# Nanobody variants against a Vibrio chromosome segregation ATPase

The target is a chromosome segregation ATPase from Vibrio: MCGRILLVLTLFIYSLEVYPSQVGNVKSIGEQIELIISSHTLVEDKSQALLGVDLNSNKIRDDVDEVLSQLAMSEVDKEFITRYIKYSFGILAYDFSKNMAESRTFANSIYEELAKVRHCYKQTGVDGKDLYDSINAINILIFNTYERIVAYFNYESYIDVLNTNDKIVYDC

The starting nanobody binder, numbered sequentially along its chain: QLQLVESGGGLVQAGGSMRLSCAASGTISAADVGWHRQAPGKQRELVAKIYEAYISYDDSVKGRFTISRDNTKNTVYLQMNSLKVEDTAVYYCAARQGLISEERYWGQGTQVTVSS

Predicted complex (target, then binder):
Amino acid sequence: MCGRILLVLTLFIYSLEVYPSQVGNVKSIGEQIELIISSHTLVEDKSQALLGVDLNSNKIRDDVDEVLSQLAMSEVDKEFITRYIKYSFGILAYDFSKNMAESRTFANSIYEELAKVRHCYKQTGVDGKDLYDSINAINILIFNTYERIVAYFNYESYIDVLNTNDKIVYDC
Amino acid sequence: QLQLVESGGGLVQAGGSMRLSCAASGTISAADVGWHRQAPGKQRELVAKIYEAYISYDDSVKGRFTISRDNTKNTVYLQMNSLKVEDTAVYYCAARQGLISEERYWGQGTQVTVSS
């Protein structure tokens, strides 16, 4: 059912817009990332160190920087995608496996910042499905080892979605 | 499309035990599978999670509930011991296939009622 709705929307958009920039050649950020990964041309950092290699100290793992350098995106897309990636690496920078009060504070702080990025990016007019697919592809890229996935689960276990969402002030 | 079917719910006296089953229509050995519950007037909450060797529990059920998986049957279990009235809820099985950001597939839920 969802796939049939998507297909109809794609054909409808293609046939209704008298062919400016969306003649089916524009790929979403998520689609571009999926193509880079599936081409097997990227040497992914699969080291046991959660953060991996970051030679230029920009808080983005070098393999992810390589992907970012290949993306065709507007300056607005680049700003929000880069912010989302940097906050996501915060999940790997702290050891959430320890059951400490500060783990809860840090986890909910990261969640709040990621939620703000998603909210403000959506308000720029990015398609909701493209946003979802792009975030999904970014998470696959970042959390690409068993240890990184477990770090994400430990972070996720501290999130109080309802209480934190009530406190978020969106200032886009 | 993964389908999940819960079974094993019902009425039980406080202090009793009950085992819930979540049967999957496909392989779940690499899936993130969780039991969630929703008590009347409350938000749905994660009770237990299993992903490969990783297992976690909500603090309110630690030591009383045990999650396990039988890959030959594509089934995840929740053994619930020392049940309390506050464990009364609809229990849902949910799974994510492999990737953190994929939407969860949800079962329809099974009612657990603990009487005093």

All structures and effects on binding described here are computed predictions, not laboratory measurements.

## Step 1. E102I

The CDR3 mutation E102I seems to hurt predicted binding. Binder Glu102 only grazes target Tyr132 and Asn136, and the isoleucine just reaches target Arg118. A hydrophobic group may suit this polar neighbourhood less well. Although binder Leu99 and Ile100 gain contacts, the starting design remains the running best.

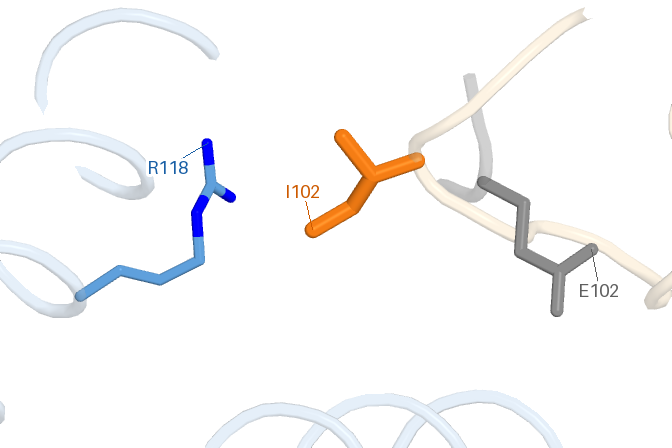
E102I near target Arg118, with the old binder laid onto the new pose, the old side chain gray, the new one orange and the target's residues blue. Each close-up shows one of several predicted models, with close polar atoms joined by dashes; the description keeps to bonds found in a majority of the models.

## Step 2. Y54H

Introduced into CDR2, Y54H severely compromises predicted affinity. Binder Tyr54 lies against target Val150 and Phe153, hydrogen-bonds to Asn154 and makes a backbone hydrogen bond to Tyr146. With histidine, no reliable binding arrangement emerges, perhaps because the smaller, more polar ring covers this hydrophobic patch poorly. Tyrosine stays.

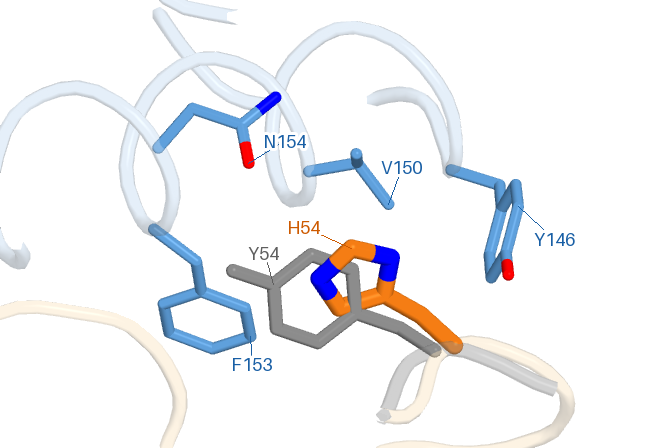
Y54H with target Tyr146, Val150, Phe153 and Asn154.

## Step 3. S101A

There is reason to expect that S101A, in CDR3, makes binding stronger. Binder Ser101 makes a backbone hydrogen bond to target Tyr132, whereas alanine has no lasting contact. However, neighbouring binder Glu102 gains a salt bridge to target Arg118, suggesting that the loop settles more favourably. This variant becomes the running best.

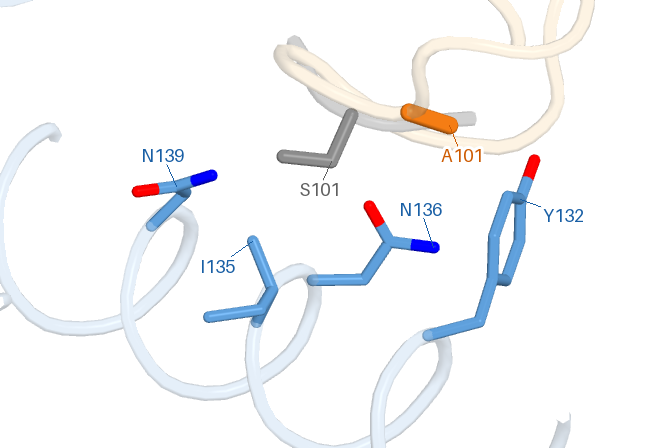
S101A with target Tyr132, Ile135, Asn136 and Asn139.

## Step 4. R96K

For R96K, predicted affinity is essentially flat. Either side chain at this CDR3 position forms a salt bridge with target Glu156, so the positive charge appears to matter more than its shape. Binder Leu99 adds a contact with target Asn139 to no clear benefit, and arginine is retained.

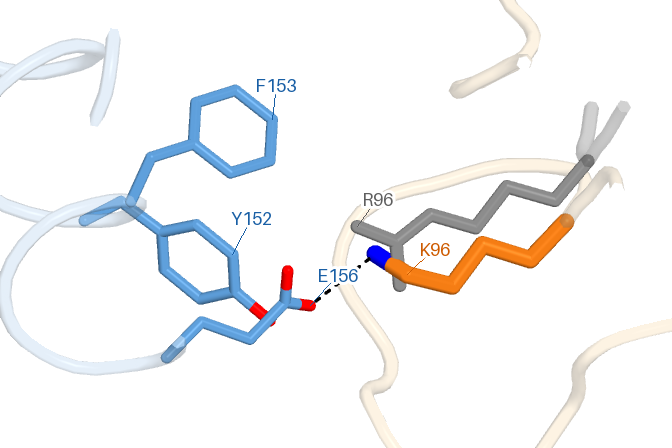
R96K with target Tyr152, Phe153 and Glu156.

## Step 5. Y51G

The Y51G mutant is expected to bind far less avidly than the running best. In CDR2, binder Tyr51 rests on target Ile149 and Phe153. Glycine has no side chain to cover them, which may explain why the binder can no longer be placed with confidence. The mutation is dropped.

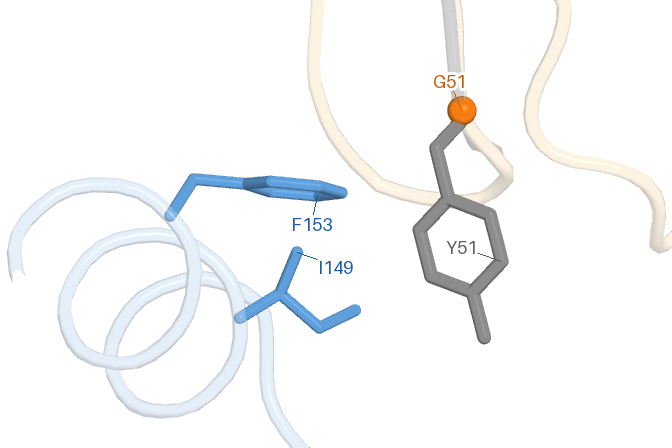
Y51G with target Ile149 and Phe153, the variant laid onto the earlier design's pose.

## Step 6. D32R, Y51W, Y54L and I100F

Consider D32R, Y51W, Y54L and I100F, which together improve predicted binding. In CDR1, binder Asp32 touches target Phe153 but sits near the like charge of Glu156; arginine forms a salt bridge with that glutamate. In CDR3, binder Ile100 only skims target Asn136 and Tyr152, while phenylalanine nestles against Asn139, Ile140, Phe143 and Tyr152.

In CDR2, Trp51 keeps target Ile149 but loses Phe153, and Leu54 keeps target Tyr146, Val150 and Phe153 but loses Ile149. The binder shifts: its Lys49 gains hydrogen bonds to target Ser157 and the Phe153 backbone, and its Ser56 meets Phe153 as its Leu99 lets go. Charge pairing and fuller packing are plausible contributors, though no single mutation can be credited here. All four are carried forward.

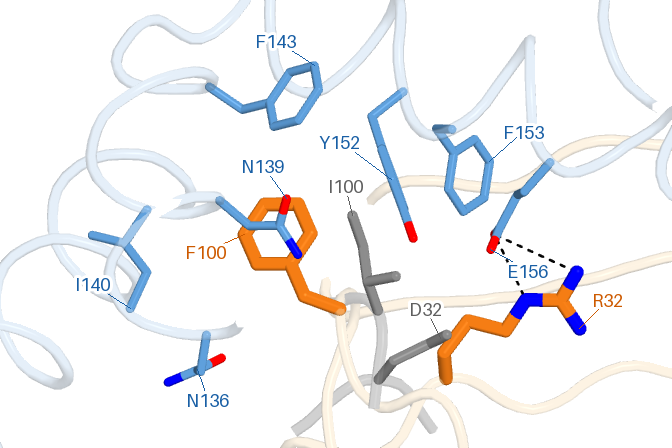
I100F and D32R with target Asn139, Ile140, Phe143, Tyr152, Phe153 and Glu156.

## Step 7. F100I

The reversion F100I seems to hurt modelled binding badly. Without the ring lying against target Asn139, Ile140, Phe143 and Tyr152, the complex has no dependable arrangement. Earlier designs manage with isoleucine, so the shifted interface probably relies on the broader aromatic surface. Phenylalanine stays.

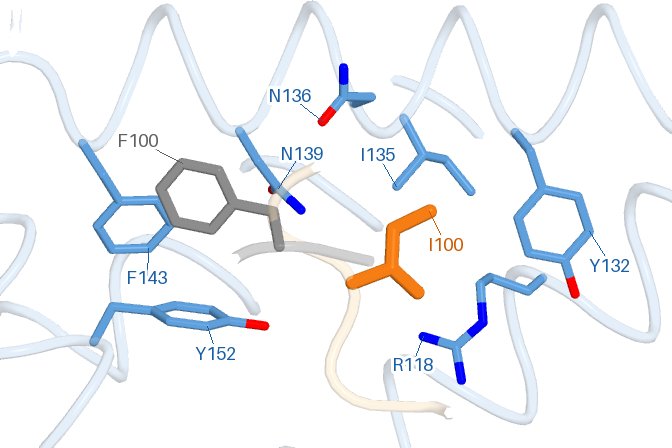
F100I among target residues including Asn139, Phe143 and Tyr152.

## Step 8. R32F, I55L, R96Q and F100Y

Introduced together, R32F, I55L, R96Q and F100Y sharply lower predicted affinity and leave the binder's placement uncertain. Binder Arg32 and Arg96 lose the charges that pair with target Glu156, position 100 acquires a hydroxyl on a well-packed ring, and binder Ile55, which only brushes target Phe153, changes shape. Their effects cannot be separated, and none is kept.

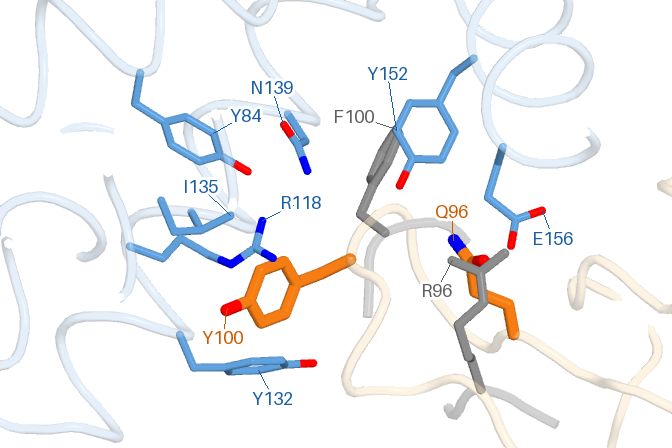
F100Y and R96Q among target residues including Asn139, Tyr152 and Glu156.

## Step 9. R32V

There is reason to expect that R32V strengthens binding. Binder Arg32 gives up its salt bridge to target Glu156, which valine scarcely reaches. Elsewhere, binder Gln43 gains contact with target Asn163, and binder Leu99 with target Ile149. The local contacts do not explain the gain, though a compact neutral residue may let the binder seat better. This variant becomes the running best.

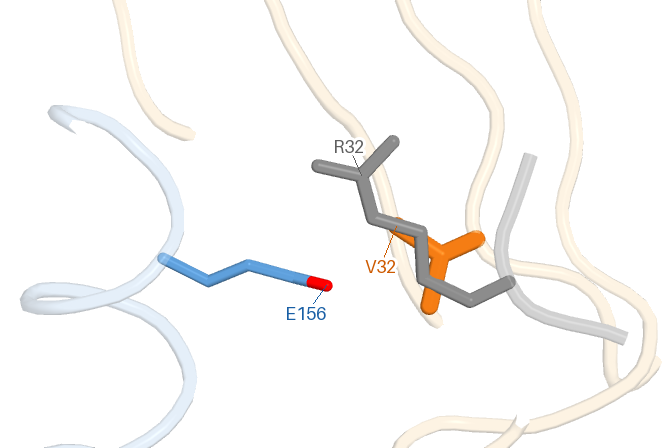
R32V beside target Glu156.

## Step 10. L99D

For L99D, predicted affinity is steeply down. In CDR3, binder Leu99 sits against target Ile149 and Tyr152; with aspartate, no convincing complex emerges. Burying a carboxylate there probably costs hydration without supplying a charged partner. Leucine stays.

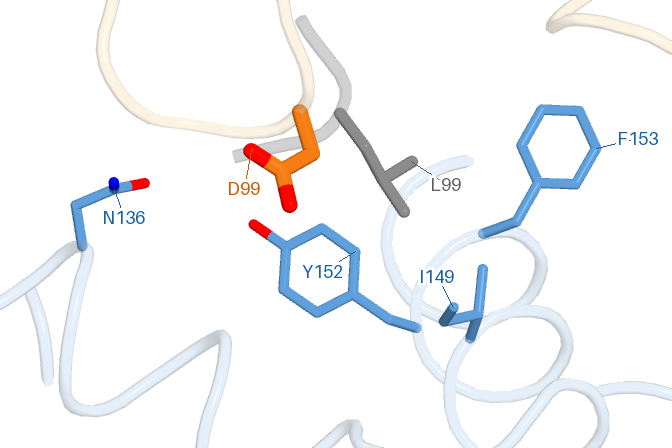
L99D with target Asn136, Ile149, Tyr152 and Phe153, the variant laid onto the earlier design's pose.

## Step 11. L54Y

The L54Y mutant is predicted to bind much less avidly than the running best. Tyrosine keeps leucine's contacts with target Val150 and Phe153 but loses Tyr146. Binder Val32 and Leu99 now touch target Phe153, while binder Lys49 loses its hydrogen bond to that residue's backbone, and framework Gln43 and Leu46 lose contacts. Tyrosine is accommodated in the starting design, but here its bulk may unseat the binder. Leucine is retained.

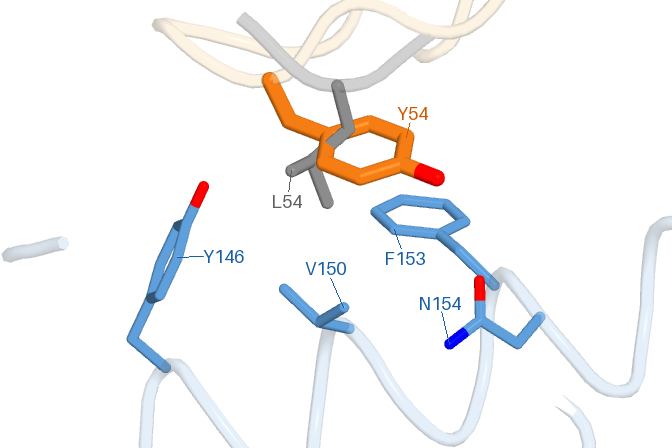
L54Y with target Tyr146, Val150, Phe153 and Asn154.

## Step 12. W51Y

Consider W51Y, which tends to leave predicted binding alone. Binder Trp51 covers target Ile149 and Phe153, and tyrosine only Phe153. Set beside the glycine result, this suggests that either aromatic ring supplies enough surface. The running best keeps tryptophan.

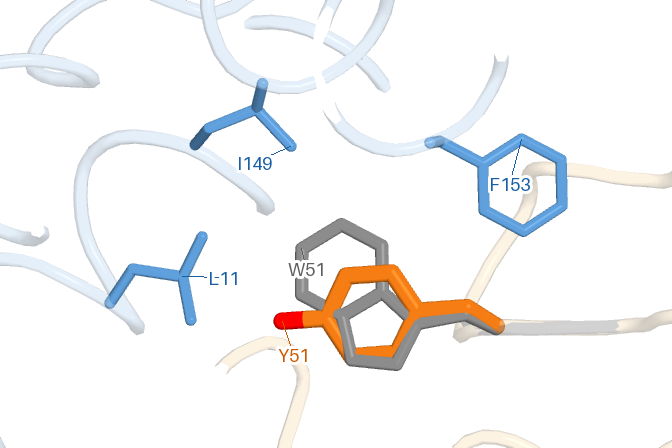
W51Y with target Leu11, Ile149 and Phe153, the old binder laid onto the new pose.

## Step 13. L99E

L99E appears to damage predicted binding severely. A charge again replaces the leucine lying on target Ile149 and Tyr152, and the binder finds no reliable position. Glutamate's extra length offers no rescue, which points to the charge as the problem. The mutation is discarded.

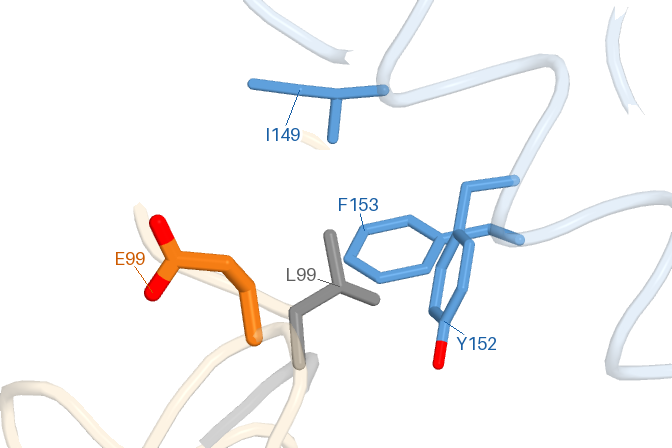
L99E with target Ile149, Tyr152 and Phe153.

## Step 14. E102R

Introduced into the binder, E102R gives a predicted affinity that is roughly conserved. The salt bridge to target Arg118 becomes a meeting of like charges, yet both side chains lie against that arginine. Packing may matter more than charge here, consistent with isoleucine barely reaching it in step 1. Glutamate stays.

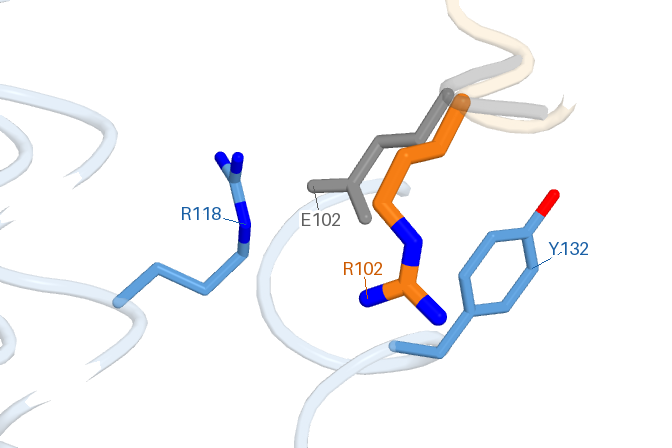
E102R with target Arg118 and Tyr132.

## Step 15. L54Y, S56A, A101S and R104E

With L54Y, S56A, A101S and R104E, predicted affinity is down. Binder Tyr54 keeps leucine's partners, and binder Ser101 hydrogen-bonds to target Tyr132. However, binder Ala56 loses serine's contact with target Phe153 and hydrogen bond to Ser157, and binder Glu104 loses arginine's salt bridge to target Glu156. Framework contacts also disappear. These losses may outweigh the gains, and the set is dropped.

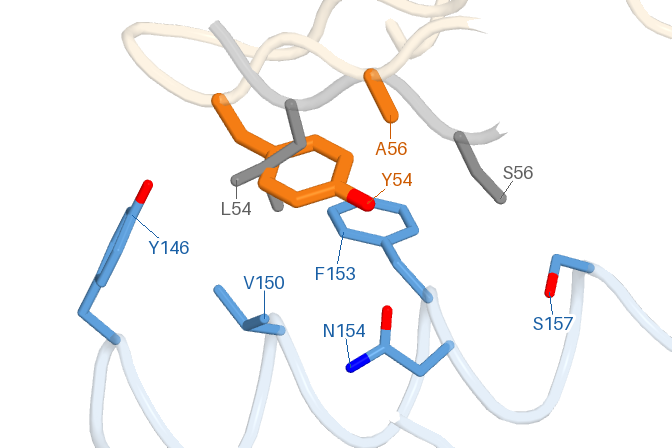
L54Y and S56A with target Tyr146, Val150, Phe153, Asn154 and Ser157.

## Step 16. I55Y

There is reason to expect that I55Y makes binding neither stronger nor weaker. Both residues at this CDR2 position merely brush target Phe153, so the added ring probably has little to engage. Binder Leu99 loses its contact with target Ile149 at no evident cost. Isoleucine remains.

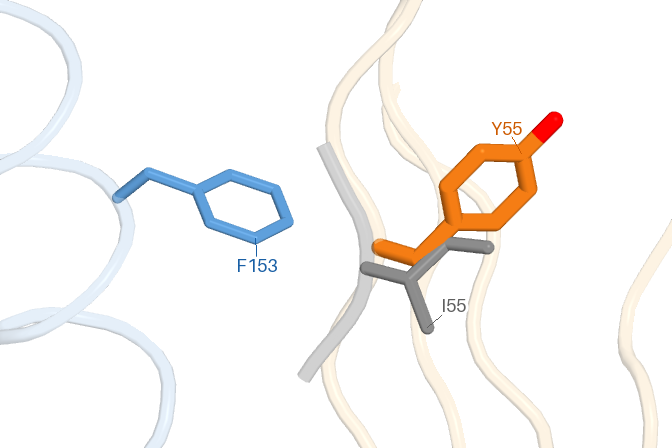
I55Y beside target Phe153.

## Step 17. V32Y, W51Y, L54Y and R96K

The mutant combining V32Y, W51Y, L54Y and R96K is expected to bind less avidly than the running best. Binder Tyr32 now leans on target Phe153 and Glu156, binder Tyr54 picks up target Ile149 as binder Tyr51 releases it, and binder Lys96 preserves the bridge to Glu156. Yet binder Lys49 loses its own bridge to Glu156, and framework Gln43 and Asp59 part from target Asn163 and Asn99, respectively. Added bulk may disturb the wider fit. None of these mutations is kept.

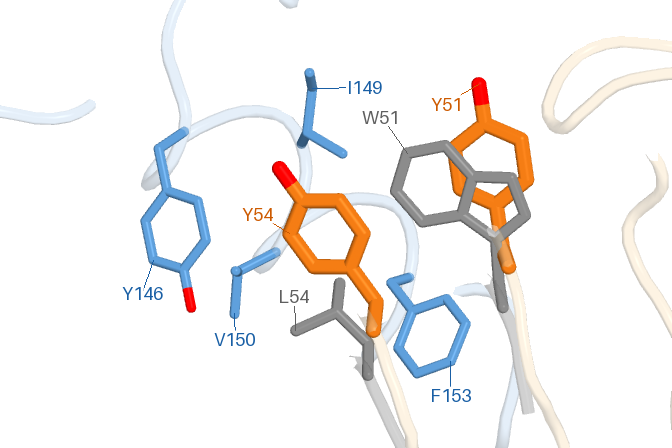
L54Y and W51Y with target Tyr146, Ile149, Val150 and Phe153.

## What this target wants from a binder

The best design overall comes from step 9. It carries D32V, Y51W, Y54L, I100F and S101A, and is predicted to bind far better than the start.

Its sequence: QLQLVESGGGLVQAGGSMRLSCAASGTISAAVVGWHRQAPGKQRELVAKIWEALISYDDSVKGRFTISRDNTKNTVYLQMNSLKVEDTAVYYCAARQGLFAEERYWGQGTQVTVSS

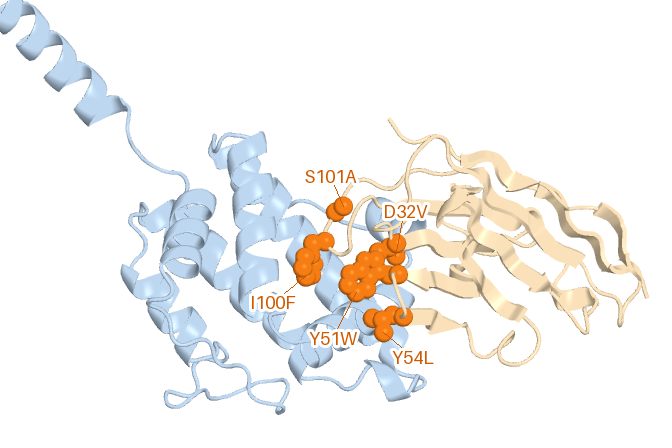
The whole final complex, with the target pale blue, the binder pale orange and the side chains that differ from the start as orange spheres.

The predictions favour hydrophobic cover for the target surface running from Ile140 to Phe153. On the binder, that means an aromatic ring at 51, leucine at 54 and 99, and phenylalanine at 100. They also favour positive charge around target Glu156, supplied by binder Lys49, Arg104 and either arginine or lysine at 96. Binder Lys49 and Ser56 add hydrogen bonds to target Ser157, although positions 49, 56 and 104 are never varied alone.

Compact residues are preferred at binder positions 32 and 101, while 55 tolerates tyrosine and 102 accepts glutamate or arginine. The predictions argue against an acid at 99, glycine at 51, histidine at 54 and isoleucine at 102, and, once the binder has shifted, against returning to Tyr54 or Ile100.